Side-chain swaps in a minibinder against an AbrB/MazE/SpoVT family protein

The target is an AbrB/MazE/SpoVT family DNA-binding domain-containing protein from Chloroflexota.

Target sequence: MERAHQTISGDGLQIPLPLMQRYGLQPGAQVVLELGVEGIRVLPALAHRAKIESRALRHLLRHLGDAVTIEARQREDAWRVTVFASDSLRPIGELIYDLAGDFLEKPSTPLETMRRRAVEVMGDQ

Starting binder: MEYFREGDLRLESVESISGNIYYLAILKGRLAGVFIKDAKTGEFKAVRASSEELAERVFKILRSQ

In silico complex, binder last:
Amino acid sequence: MERAHQTISGDGLQIPLPLMQRYGLQPGAQVVLELGVEGIRVLPALAHRAKIESRALRHLLRHLGDAVTIEARQREDAWRVTVFASDSLRPIGELIYDLAGDFLEKPSTPLETMRRRAVEVMGDQ
Amino acid sequence: MEYFREGDLRLESVESISGNIYYLAILKGRLAGVFIKDAKTGEFKAVRASSEELAERVFKILRSQ
């Protein structure tokens, strides 16, 4: 665990650029602030986006099939990954992740439903 | 699983239900490409790439492994 001491100013908390870059944060990068009773956690939003996208694609490739594409969109309280069959513009479902990147099964479209919709979409083409 | 990392590029591998090996190219924290190793020929192909430069960079890495 690495620790650093900083002073909050009128412009807020500043994190030195070399420290940010060691953790994969470049200038212009977005972050997620998790605010809790124990403190504030700073998480890389872009790394979370790519992690979300990788987790979703990995899950879909392993369990649904090769002909899928995704579009990840961050909402206030969750990531919504819309799933498309092949290059179709019709979505077949959604995979929902919380802001920490953990899968939320209940709001997500079940694999069986997406599989059925994918067959319908490909059959219409 | 992380397969390779070089600077701002990270590759993750995954085996699909069909048995194909896919490589997810993450460039500067974004999913910028998807590549496949053909199970029959062993050749690498770009399923999707944000640019030709990314594809060339990824192919160089994959062919050197």
């Amino acid at each position: 665990m690495e620790r650093a001491h900083q002073t909050i100013s009128g412009d807020g908390l500043q994190i030195p650029l070399p420290l940010m870059q060691r953790y994969g944060l470049q200038p212009g990068a977005q972050v997620v602030l998790e605010l809790g009773v124990e403190g504030i956690r700073v998480l890389p939003a872009l790394a979370h986006r790519a992690k979300i996208e990788s987790r979703a694609l990995r899950h879909l490739l392993r369990h649904l099939g090769d002909a899928v594409t995704i579009e990840a969109r961050q909402r206030e309280d969750a990531w919504r990954v819309t799933v498309f069959a092949s290059d179709s513009l019709r979505p077949i479902g959604e995979l929902i992740y919380d802001l920490a990147g953990d899968f939320l099964e209940k709001p997500s479209t079940p694999l069986e439903t997406m599989r059925r919709r994918a067959v319908e979409v490909m059959g219409d083409q | 699983m992380e397969y390779f990392r070089e600077g701002d590029l990270r590759l993750e591998s995954v085996e699909s239900i069909s048995g194909n090996i896919y490589y997810l190219a993450i460039l500067k924290g974004r999913l910028a490409g998807v590549f496949i190793k053909d199970a029959k020929t062993g050749e690498f192909k770009a399923v999707r790439a944000s640019s030709e430069e990314l594809a060339e960079r990824v192919f160089k890495i994959l062919r050197s492994q």

All structures and binding outcomes here are computed predictions, not measurements.

What happens when the starting binder takes the swaps Ile17 to Glu and Arg48 to Asn? Loop residue Ile17 makes a backbone hydrogen bond with target Leu61, while Arg48, on a strand, only grazes target Leu57. The pair is predicted to be beneficial and becomes the current lead. Glu17 bonds through its backbone to target Arg62 instead, rests against and hydrogen-bonds to His63, and forms a salt bridge with Arg115. Asn48 has no lasting contact. Binder Ser16 and Asn20 release target Asp66, while binder Tyr22 gains a bond to its backbone. The rearranged loop plausibly helps, though neither swap is tested alone.

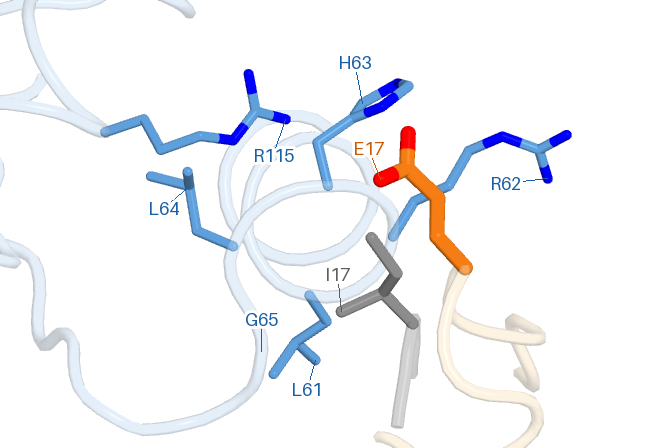
Binder Ile17 to Glu near target Leu61, Arg62, His63 and Arg115, with the old side chain gray, the new one orange and target residues blue. In every panel, a dashed line is a polar contact in that particular model; some don't hold up in repeat predictions, and the text doesn't count them.

How does the current lead respond to Gly29 to Asp with Asn48 to Arg? Gly29, in a loop, brushes target Ala50, and Asn48 has no stable partner. The predicted effect is beneficial, so both swaps are carried forward. Asp29 only skims target Leu46, Ala47 and Ala50, but the restored Arg48 now hydrogen-bonds to the backbone of target Val68 and lies against Thr69. Binder Glu12 also gains a bond to target Ser54, and binder Leu24 meets target Arg58. Arginine's reach may become useful only in this altered setting.

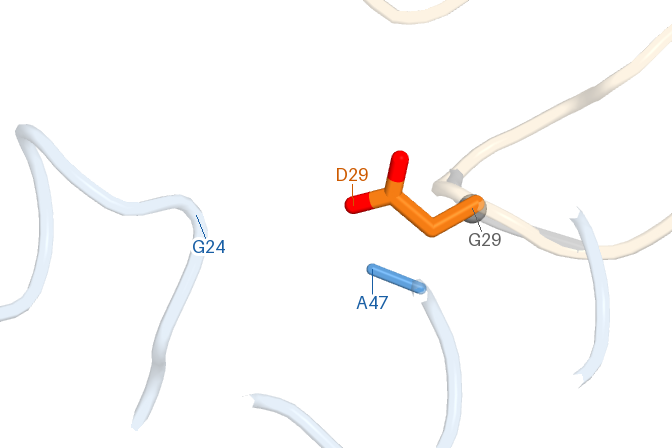
Binder Gly29 to Asp near target Gly24 and Ala47, with the old binder laid onto the new pose.

What follows from Glu17 to Gln and Leu24 to Gly? Glu17 holds target Arg62 and His63, and strand residue Leu24 nestles among Ser54, Leu57, Arg58 and Leu61 on a target helix. This trial is predicted to be strongly deleterious. No reliable binding arrangement emerges, so new contacts cannot be read. Glycine removes a hydrophobic side chain and tends to loosen strands, making it the likelier cause.

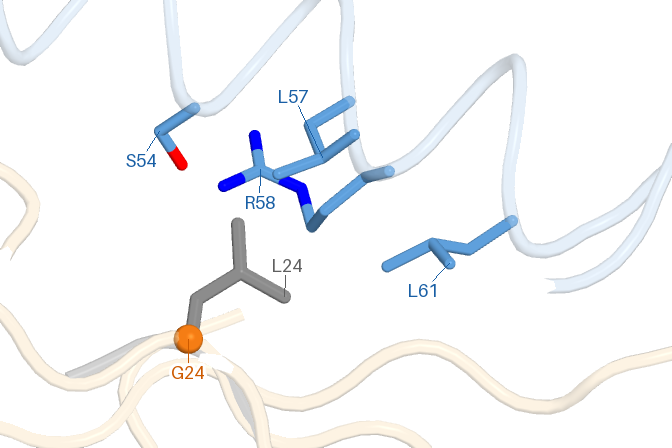
Binder Leu24 to Gly, laid onto the earlier design's pose, with target Ser54, Leu57, Arg58 and Leu61.

Does it matter if Met1 goes to Arg and Ile36 to Val? These binder residues lightly touch target Arg58 and Asp66, respectively. Together the swaps are predicted to be deleterious. Arg1 sits near target Arg62, Val36 keeps no consistent contact, and binder Leu24 loses target Arg58. Repulsion between the neighboring arginines may contribute.

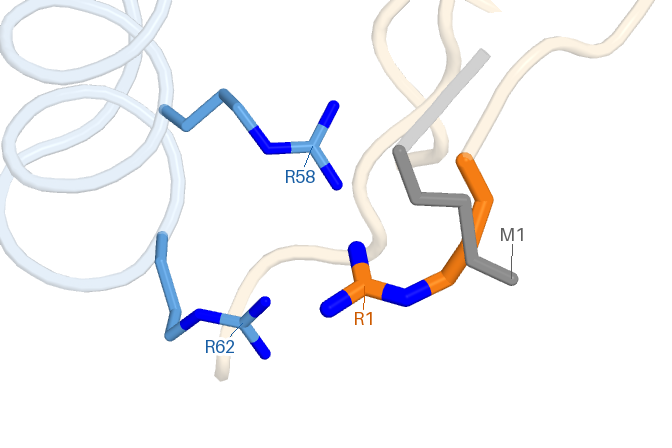
Binder Met1 to Arg near target Arg58 and Arg62.

What about Leu24 to Val with Asp29 to Ile? Leu24 spans the target helix from Ser54 to Leu61, while Asp29 skims its Leu46, Ala47 and Ala50. The change is predicted to be neutral, and the current lead stays. Val24 gives up target Leu61 but keeps Ser54, Leu57 and Arg58, and Ile29 just brushes Ala50. A smaller hydrophobic residue apparently suffices at 24, and the charge at 29 seems dispensable.

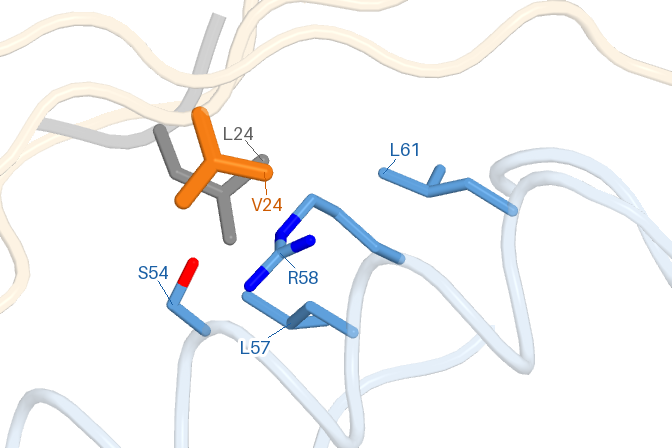
Binder Leu24 to Val with target Ser54, Leu57, Arg58 and Leu61.

How do Glu12 to Gln and Arg48 to Ile fare? Strand residue Glu12 hydrogen-bonds to target Ser54 and forms a salt bridge with Arg58, while binder Arg48 holds target Val68 and Thr69. The prediction is strongly deleterious. Gln12 keeps Ser54 but cannot form the salt bridge, and Ile48 finds no regular partner. The binder shifts, and its Glu17 trades hydrogen bonds with target Arg62 and His63 for the earlier backbone bond to Leu61. Losing separate polar anchors together probably lets it slip.

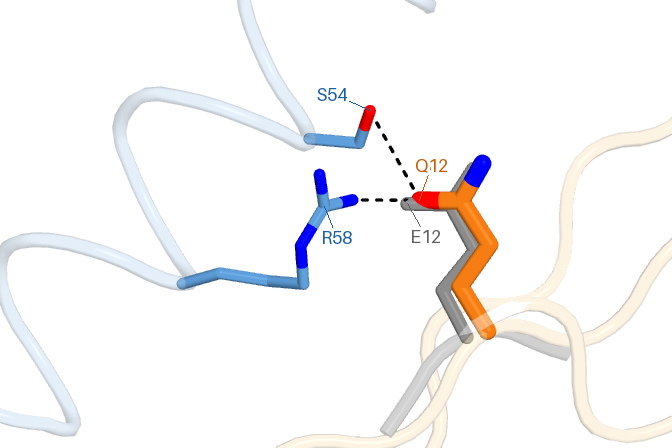
Binder Glu12 to Gln with target Ser54 and Arg58.

What is the effect of Glu17 to Leu and Phe44 to Tyr? Glu17 bonds to the backbone of target Arg62 and to His63, whereas binder Phe44 has no persistent target contact. This pair is predicted to be neutral and is not kept. Leu17 preserves the backbone bond and leans against both target residues, while Tyr44 stays uninvolved. Nonpolar contact seems able to replace the hydrogen bond to His63, so position 17 need not be acidic.

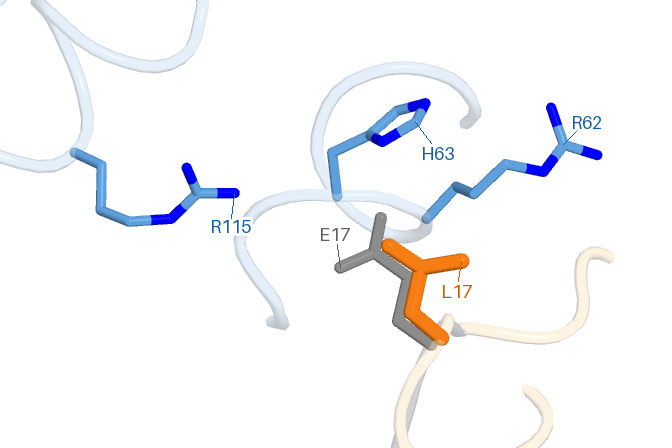
Binder Glu17 to Leu with target Arg62, His63 and Arg115.

Next come Arg48 to Tyr and Ile61 to Phe: what do they do? Arg48 reaches target Val68 and Thr69, while Ile61, in the binder's helix, makes no lasting target contact. They are predicted to be deleterious. Tyr48 merely grazes target Leu57, and Phe61 remains outside the interface. Binder Glu12 loses target Ser54, and binder Leu24 loses Arg58. The stiff ring probably cannot reach the target backbone as arginine does, though Phe61 could also disturb the binder's fold.

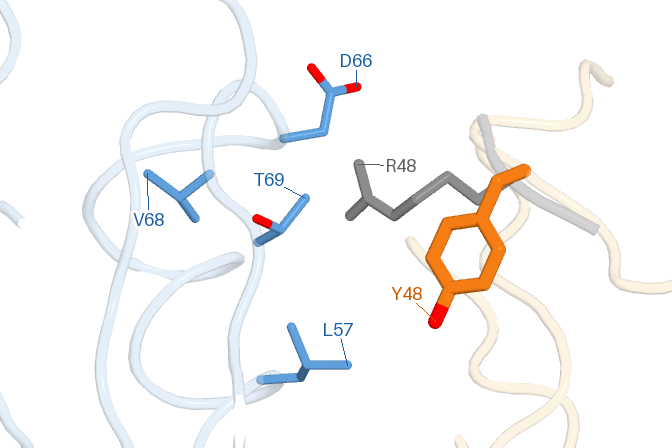
Binder Arg48 to Tyr with target Leu57, Asp66, Val68 and Thr69.

What results from combining Met1 to Arg with Val14 to Phe? Met1 brushes target Arg58, and strand residue Val14 sits against target Arg58, Leu61 and Arg62. A strongly deleterious effect is predicted. Arg1 and Phe14 keep those same partners, but binder Glu12 loses its bond to target Ser54, Tyr22 a bond to target Asp66, and Leu24 its contact with target Arg58. The bulky ring may prop the surfaces apart, although Arg1 also appears in an earlier deleterious pair.

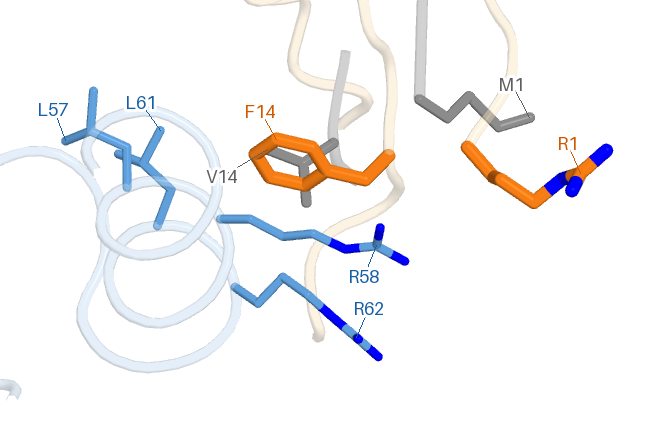
Binder Val14 to Phe and Met1 to Arg with target Leu57, Arg58, Leu61 and Arg62.

How does the binder take Tyr22 to Phe and Ile36 to Tyr? Strand residue Tyr22 lies against target Leu61 and Asp66, hydrogen-bonding to both the side chain and backbone of Asp66, which binder Ile36 only grazes. The combination is predicted to be strongly deleterious. Phe22 rests on target Leu61, Gly65 and Asp66 without those bonds, and Tyr36 still only grazes Asp66. Binder Arg48 releases target Val68 and Thr69. The missing hydroxyl at 22 is a likely factor, and added bulk at 36 may be another.

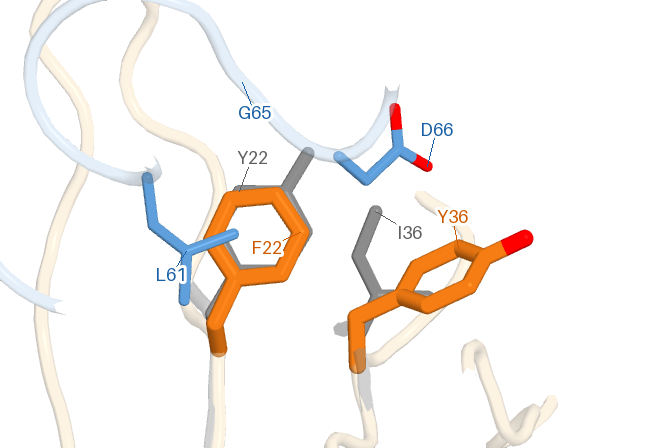
Binder Tyr22 to Phe and Ile36 to Tyr with target Leu61, Gly65 and Asp66.

What if Ser16 goes to Leu and Leu31 to Arg? Both lie on binder strands, Ser16 against target Arg62 and Leu31 in light contact with target Ala50, Glu53 and Leu57. These swaps are predicted to be strongly deleterious. The complex cannot be modelled with confidence, so contacts offer no explanation. Leucine might crowd the space at 16, or arginine might bring charge into partly nonpolar surroundings.

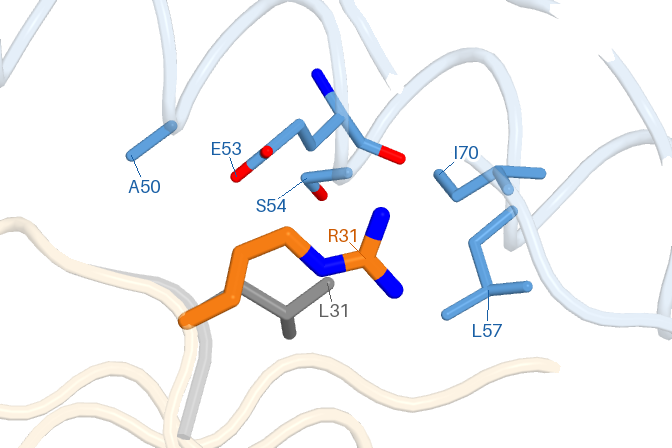
Binder Leu31 to Arg, laid onto the earlier design's pose, near target Ala50, Glu53, Ser54 and Leu57.

Where do Glu12 to Gln and Val14 to Ile take the design? Glu12 engages target Ser54 and Arg58, and Val14 contacts target Arg58, Leu61 and Arg62. The predicted outcome is deleterious. Gln12 offers Arg58 a hydrogen bond in place of the salt bridge, and Ile14 loses Leu61. Binder Leu24 comes away from both of those target residues. A weaker charge pairing and extra bulk could each loosen the fit along the helix.

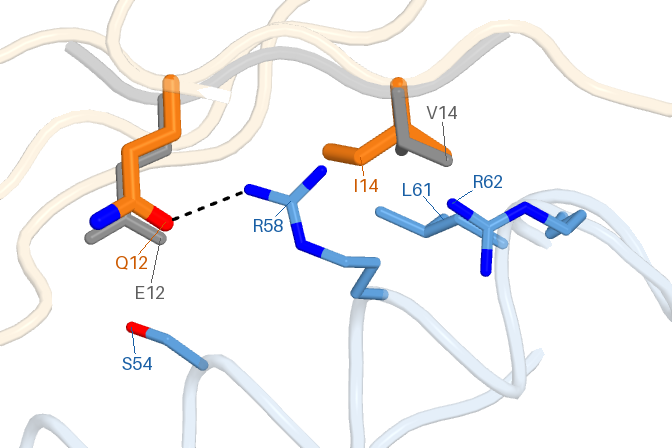
Binder Val14 to Ile and Glu12 to Gln with target Ser54, Arg58, Leu61 and Arg62.

What does Tyr22 to Phe do alongside Arg48 to Met? Tyr22 bonds to target Asp66 and rests on Leu61, while Arg48 holds nearby target Val68 and Thr69. For this pair the prediction is strongly deleterious. Phe22 retains only nonpolar contacts, and Met48 has no stable partner. Binder Ser16 picks up target Leu61 and Asp66, but binder Glu17 loses its bonds to target Arg62 and His63. Methionine is long and flexible like arginine, which suggests that length alone is not enough.

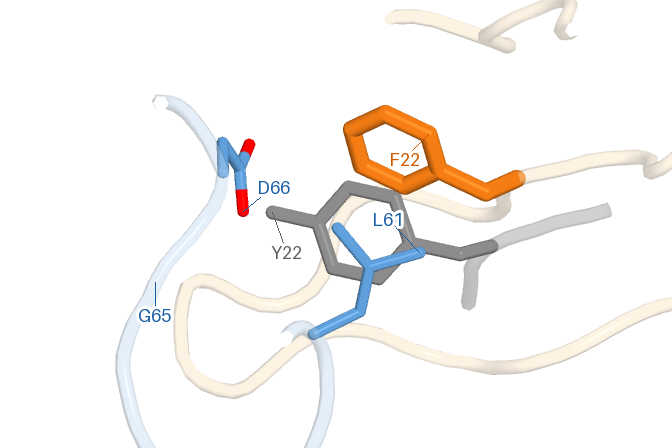
Binder Tyr22 to Phe with target Leu61, Gly65 and Asp66.

And how does Glu17 to Gly with Tyr22 to Phe turn out? Glu17 engages target Arg62 and His63, and Tyr22 engages target Leu61 and Asp66. This trial is predicted to be deleterious. Gly17 bonds to the backbone of target Leu61 instead, and Phe22 again lacks hydrogen bonds to Asp66. Binder Ser16 bonds there, but binder Val14 and Leu24 both lose target Leu61. Phe22 has now fared poorly with several different companion swaps, which implicates the hydroxyl without isolating it.

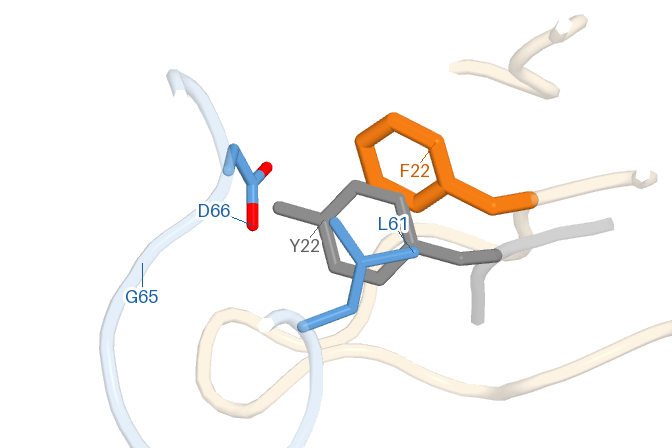
Binder Tyr22 to Phe beside target Leu61, Gly65 and Asp66.

What comes of Met1 to Gln and Glu12 to Trp? Met1 skims target Arg58, while Glu12 pairs with its charge and bonds to target Ser54. The swaps are predicted to be strongly deleterious. Gln1 keeps the faint contact, and Trp12 lies against Arg58 with neither polar link. As with glutamine at 12, the lost negative charge is a plausible cause.

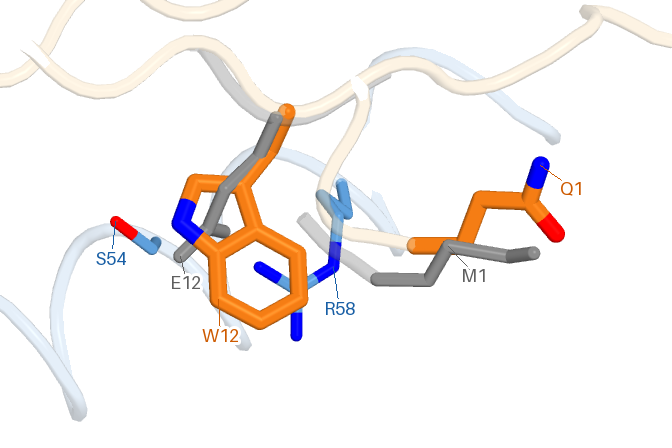
Binder Glu12 to Trp and Met1 to Gln with target Ser54 and Arg58.

How does the current lead handle Tyr22 to Ile and Ile26 to Glu? Tyr22 covers target Leu61 and bonds to Asp66, while Ile26, on the same binder strand, brushes target Ala50. Here the predicted effect is strongly deleterious. No dependable placement of the binder is found. Isoleucine removes both ring and hydroxyl, and Glu26 puts a charge where a hydrophobic residue was, so either could be responsible.

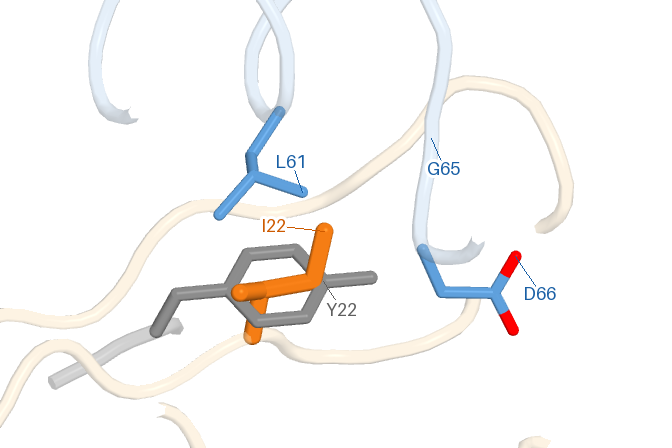
Binder Tyr22 to Ile with target Leu61, Gly65 and Asp66.

The best design overall comes from the second trial and carries Ile17 to Glu and Gly29 to Asp, with Arg48 restored. It is predicted to bind far better than the start, and its interface is modelled with confidence.

Final binder: MEYFREGDLRLESVESESGNIYYLAILKDRLAGVFIKDAKTGEFKAVRASSEELAERVFKILRSQ

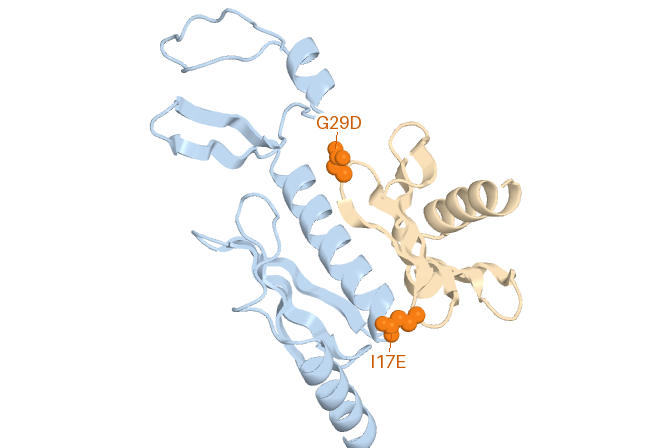
The whole final complex, with the target pale blue, the binder pale orange and side chains that differ from the start as orange spheres.

The predictions favor a binder sheet that covers the target helix from Ser54 to His63 and extends polar groups toward Asp66, Val68 and Thr69. Because swaps come in pairs, individual preferences remain inferences. Binder position 12 favors glutamate for target Arg58 and Ser54. Position 14 suits a compact valine, and 24 a hydrophobic leucine or valine. Position 22 favors tyrosine, with its ring on target Leu61 and its hydroxyl available to Asp66, and 48 favors arginine reaching the backbone of target Val68. Position 17 accepts glutamate or leucine, both of which keep the backbone bond to target Arg62, and 29 appears tolerant. The predictions argue against an uncharged residue at 12, extra bulk at 14, glycine at 24, losing the hydrogen bonds at 22 or 48, and added positive charge near target Arg58 and Arg62.